The target was a probable methylthioribulose-1-phosphate dehydratase from Eleutherozoa.

Target sequence: MNTNNIYDKEHPRYLLPELCRLFYDLGWMTGSGGSLSIKEGDEIYLTPSGVQKERVQADELFVTNLKNEHVDGPPKEKNLKRSSCFQLMMPVYRKRDPGAVFHTHSPAAAFISILFPGNEFRVTHQQMIRGILKDNLGVGNRYDEELVVPIVQNAHDESEIIPRMEQTLDDYPETSAVIVRRHGIYVWGPTWQKTKLMCEAFDYLFKTAIQMKQFGLDPAKVPDGESSFHKTVEKDKEKEKKIKY

Starting minibinder: MKKIRFIVEVDLDLDDLEHSKFGKKLYIAFYNFLIEEKGVRPHRLSLRRRGNKYNFEVIIGDDFDDDAEELADKFSDYLKERFPNPKDLLNS

Every structure, and every gain, loss or tie described here, was estimated by computation rather than measured.

## Trial 1: positions 16 and 44

Replacing D to E at position 16 and R to N at position 44 gave a poorer predicted binder than the starting design. Binder D16 had formed a salt bridge with target K95, while binder R44 had paired with target E120 and E146 and rested against V148. The variant could not be placed reliably on the target. Short, neutral asparagine cannot reproduce arginine's salt bridges, which makes it a plausible cause, but neither replacement was tested alone.

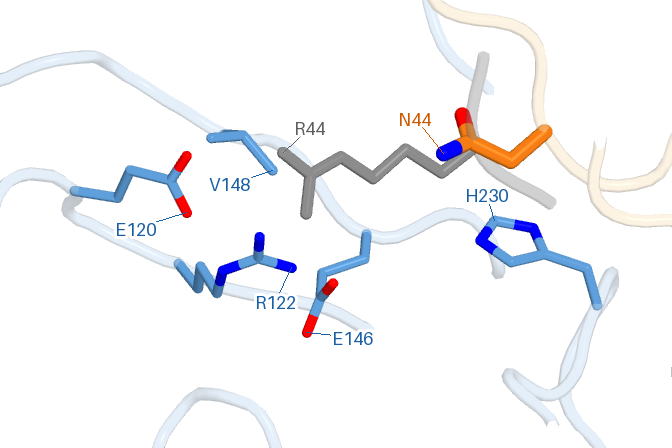
R to N at position 44, with the old side chain in gray, the new one in orange, and target residues including E120, R122, E146 and V148 in blue. The close-ups each come from a single predicted structure, whose polar contacts are dashed; only those that persist from model to model count as bonds in the text.

## Trial 2: positions 50 and 83

With R to I at position 50 and F to Y at position 83, predicted affinity was lower. Binder R50, on the second strand, had no consistent target partner, and binder F83 had hydrogen-bonded to target Y245 through its backbone, as tyrosine could also do. No dependable complex emerged, and the old contacts did not explain the loss.

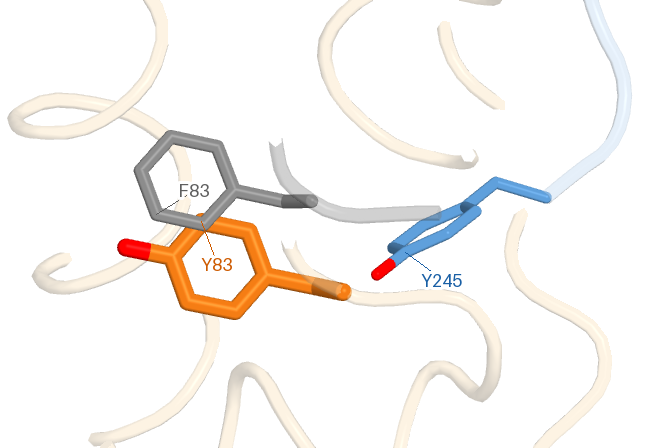
F to Y at position 83, shown with target Y245.

## Trial 3: position 43

H to S at position 43 made the design a poorer predicted binder. On the second strand, binder H43 had hydrogen-bonded to the backbone of target D144, lain against E145 and E146, and paired backbone to backbone with E146. The variant's placement was uncertain. Serine could in principle keep the backbone pairing, but was probably too small to supply the ring's reach and packing.

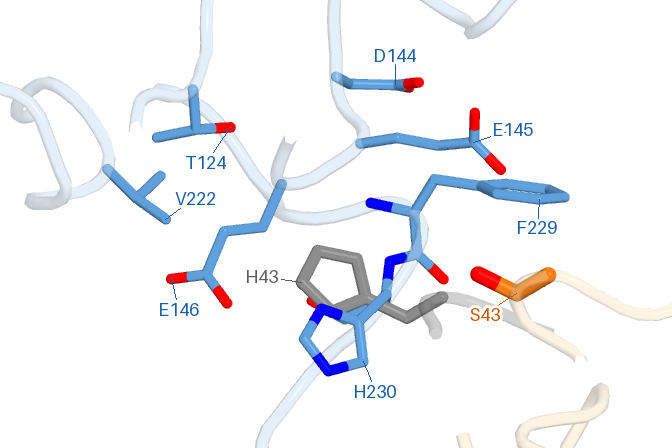
H to S at position 43, with target residues including D144, E145 and E146.

## Trial 4: positions 5 and 41

Combining R to N at position 5 with R to D at position 41 lowered predicted affinity. Binder R5 had no lasting contact, whereas binder R41, in a loop, had leaned on target R142 despite their shared positive charge. Aspartate might seem a natural partner for that arginine, but the variant had no convincing bound arrangement. Lost packing at position 41, the asparagine at position 5, or both could have been responsible.

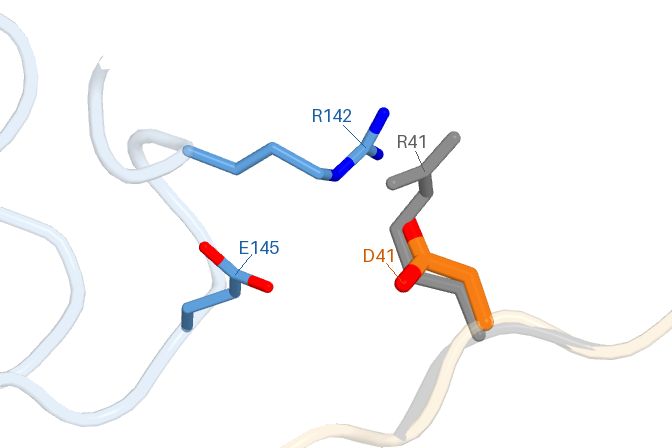
R to D at position 41, overlaid on the earlier design's pose, with target R142 and E145.

## Trial 5: position 50

The single replacement R to Y at position 50 produced a poorer predicted binder. Its position on the target was unresolved, and binder R50 had no regular contact to lose. Together with the isoleucine variant, this suggested a preference for a charged, flexible side chain here, although the contacts at this stage offered no explanation.

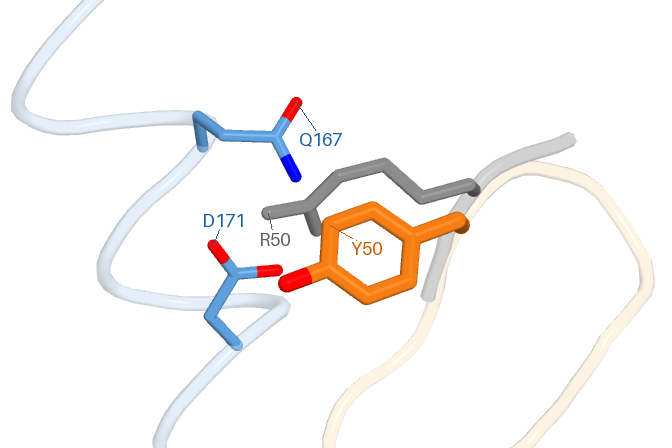
R to Y at position 50, with target Q167 and D171.

## Trial 6: position 5

After R to K at position 5, predicted affinity was about the same. The lysine, on the first strand, touched target K235, while binder R49 lost a backbone hydrogen bond to target Q167. The charge-preserving replacement was tolerated but not kept, so the starting design remained the running best.

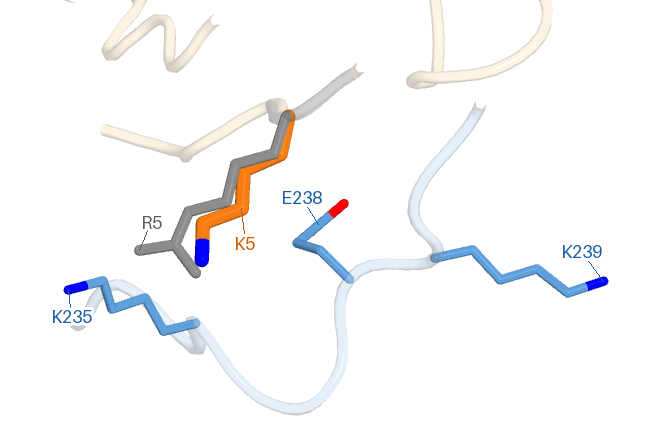
R to K at position 5, with target K235, E238 and K239.

## Trial 7: position 20

S to Y at position 20 resulted in lower predicted affinity. Binder S20, on the first helix, had sat against target K95 and hydrogen-bonded to D170. No trustworthy contacts could be assigned to the variant. Tyrosine also has a hydroxyl, but carries it at the far end of a large ring, which probably did not fit where serine had.

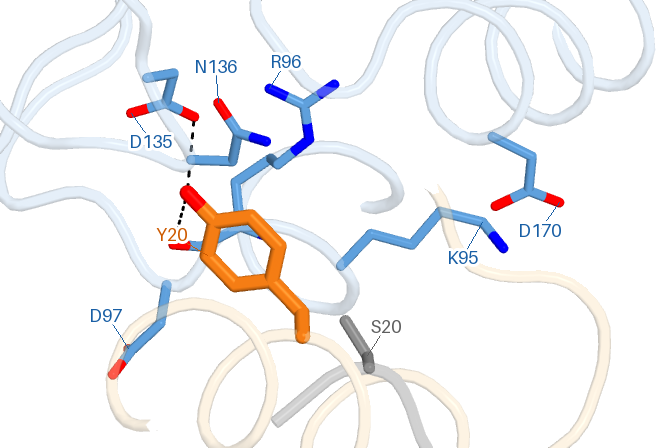
S to Y at position 20, with target residues including K95, R96 and D170.

## Trial 8: position 48

The variant with R to H at position 48 was a poorer predicted binder. From the second strand, binder R48 had formed a salt bridge with target E120, packed against D171 and hydrogen-bonded to Y172. The new complex was poorly defined. Histidine, shorter and mostly uncharged, likely could not serve the same partners.

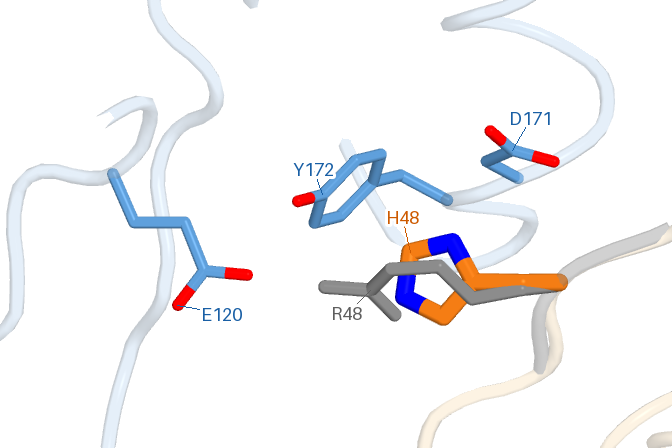
R to H at position 48, overlaid on the earlier design's pose, with target E120, D171 and Y172.

## Trial 9: positions 49 and 79

With R to S at position 49 and L to M at position 79, predicted affinity was far higher, and this variant became the running best. Binder S49 kept arginine's backbone hydrogen bonds to target Q167 and D171 but gave up the salt bridge to D170. Binder M79, on the second helix, lay against target Y245 as leucine had, and binder I28 gained contact with target N136.

A smaller residue at position 49 may have let the strand settle more comfortably, though this trial alone could not separate the replacements. Losing a salt bridge was evidently compatible with a large predicted gain.

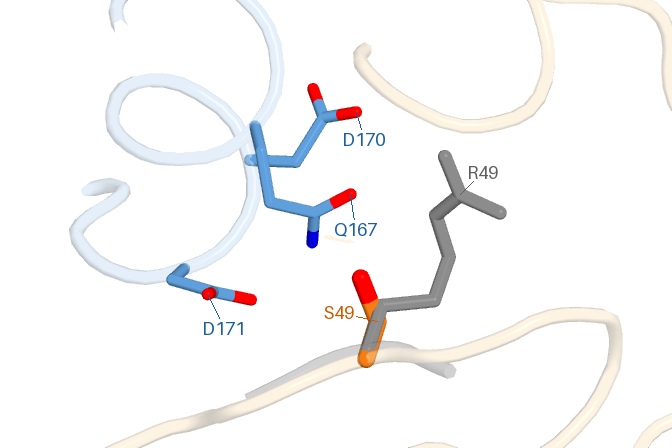
R to S at position 49, with target Q167, D170 and D171.

## Trial 10: position 68

A to R at position 68 left predicted affinity essentially unchanged. Binder A68, on the second helix, had only grazed target K241. Arginine lay along target E238 and K241 and hydrogen-bonded to the backbone of K239, while binder E69 gained a salt bridge to target K241. The cost of ordering a long side chain may have offset these additions, and alanine was retained.

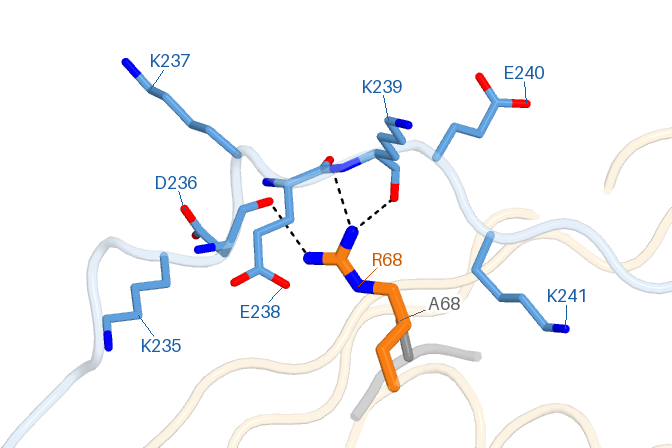
A to R at position 68, with target K235 through K241.

## Trial 11: position 17

L to F at position 17 yielded a far poorer predicted binder than the running best. Binder L17, on the first helix, had nestled against target R94 and K95, whose long side chains offer nonpolar surface below their charged tips. The variant had no reliable binding geometry. Phenylalanine is also hydrophobic, so its larger, flatter shape was the likelier problem.

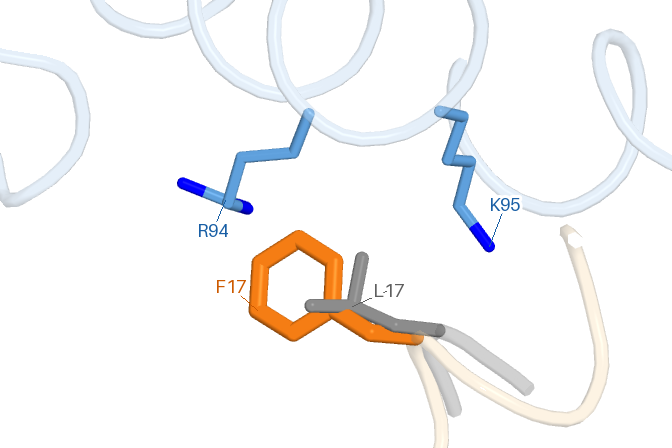
L to F at position 17, with target R94 and K95.

## Trial 12: position 43

Following H to A at position 43, predicted affinity was much lower. In the running best, binder H43 had packed against target T124, E145 and E146 and hydrogen-bonded to the backbones of D144 and E146. The alanine variant could not be positioned with confidence. As with serine, the result suggested that the ring mattered in addition to the backbone pairing.

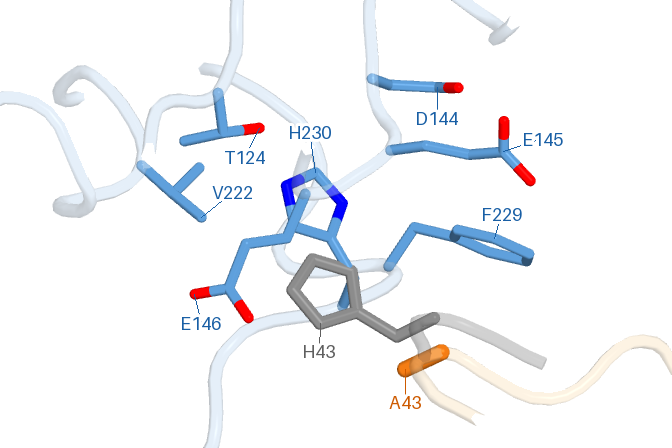
H to A at position 43, with target residues including T124, D144, E145 and E146.

## Trial 13: position 28

I to K at position 28 gave a better predicted binder, which became the running best. Binder I28, on the first helix, had touched target N136 and L137, and lysine kept only L137. Nearby, binder Y27 shifted from target N136 to L137, and binder K24 gained a backbone hydrogen bond to target N136 while approaching the like-charged R96. Lysine's carbon chain may have preserved enough packing while its charged tip suited the solvent, though the neighboring adjustments could also have contributed.

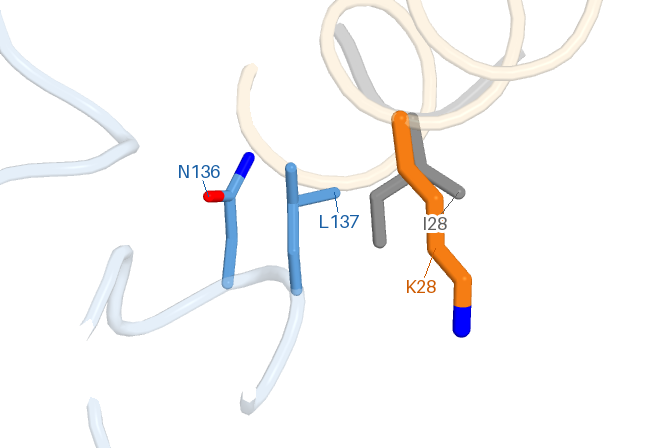
I to K at position 28, with target N136 and L137.

## Trial 14: position 79

M to L at position 79 made no appreciable difference to predicted affinity, and methionine stayed. Both side chains packed against the ring of target Y245. Since restoring leucine cost little or nothing, the large gain in trial 9 probably came from serine at position 49.

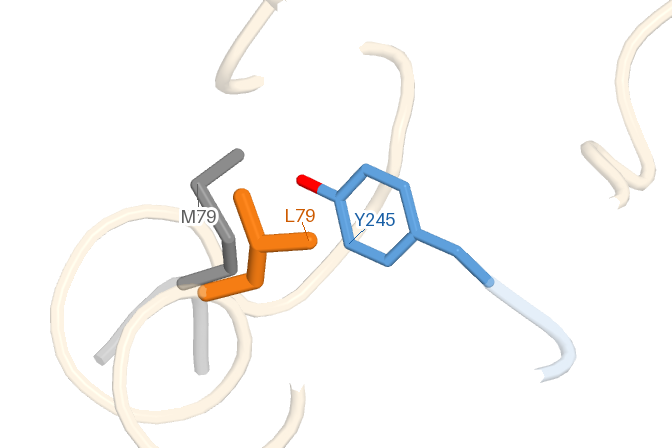
M to L at position 79, with target Y245.

## Trial 15: position 41

For R to Y at position 41, predicted affinity was higher, and the replacement was kept. Binder Y41 still lay against target R142, but without bringing two positive charges together. Elsewhere, binder H19 and L47 lost their contacts with target D170 and P173, respectively. An aromatic ring suits arginine's flat, charged end, so tyrosine plausibly relieved repulsion while offering a surface that the aspartate in trial 4 lacked.

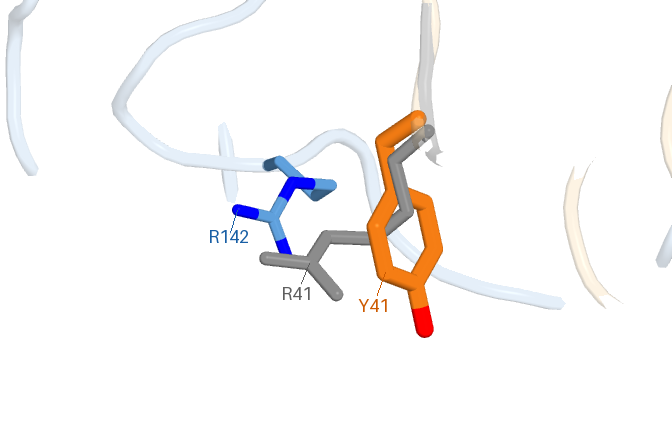
R to Y at position 41, with target R142.

## The overall best and what the predictions favored

The overall best carried I to K at position 28, R to Y at position 41, R to S at position 49 and L to M at position 79. It was a far better predicted binder than the start, with a confidently modelled interface.

Final sequence: MKKIRFIVEVDLDLDDLEHSKFGKKLYKAFYNFLIEEKGVYPHRLSLRSRGNKYNFEVIIGDDFDDDAEELADKFSDYMKERFPNPKDLLNS

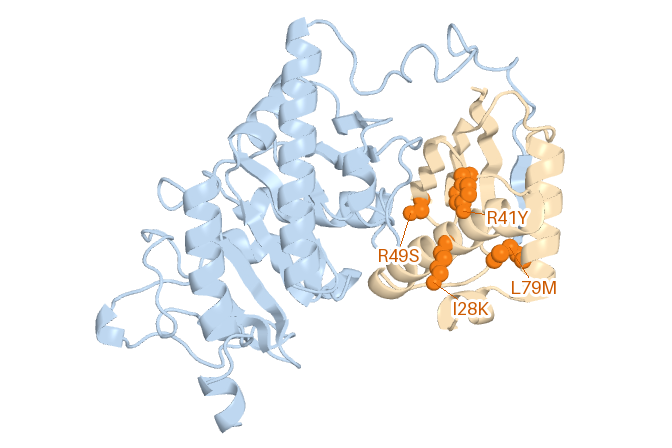
The whole final complex, with the target in pale blue, the binder in pale orange and side chains that differ from the start as orange spheres.

In the final model, binder I7, E9 and D11 paired through their backbones with target K241, I243 and Y245. Binder F22, M79 and P86 surrounded target Y245, and binder D73 formed a salt bridge with target K241. Of these positions only 79 was varied, and methionine and leucine served about equally.

On the binder's second strand, the predictions favored histidine at 43, arginine at 48 facing target E120, and probably a small residue such as serine at 49. They also supported arginine at 50, which paired with target D171 in the final model, and less certainly at 44. Along the first helix they favored leucine at 17, a small hydrogen-bonding residue at 20 and lysine at 28. At loop position 41, they preferred a neutral aromatic against target R142.

The predictions argued against bulky rings at binder positions 17 and 20, shorter side chains at 43 and 48, and hydrophobic replacements at 50. Extra contacts alone, as at position 68, did not raise predicted affinity.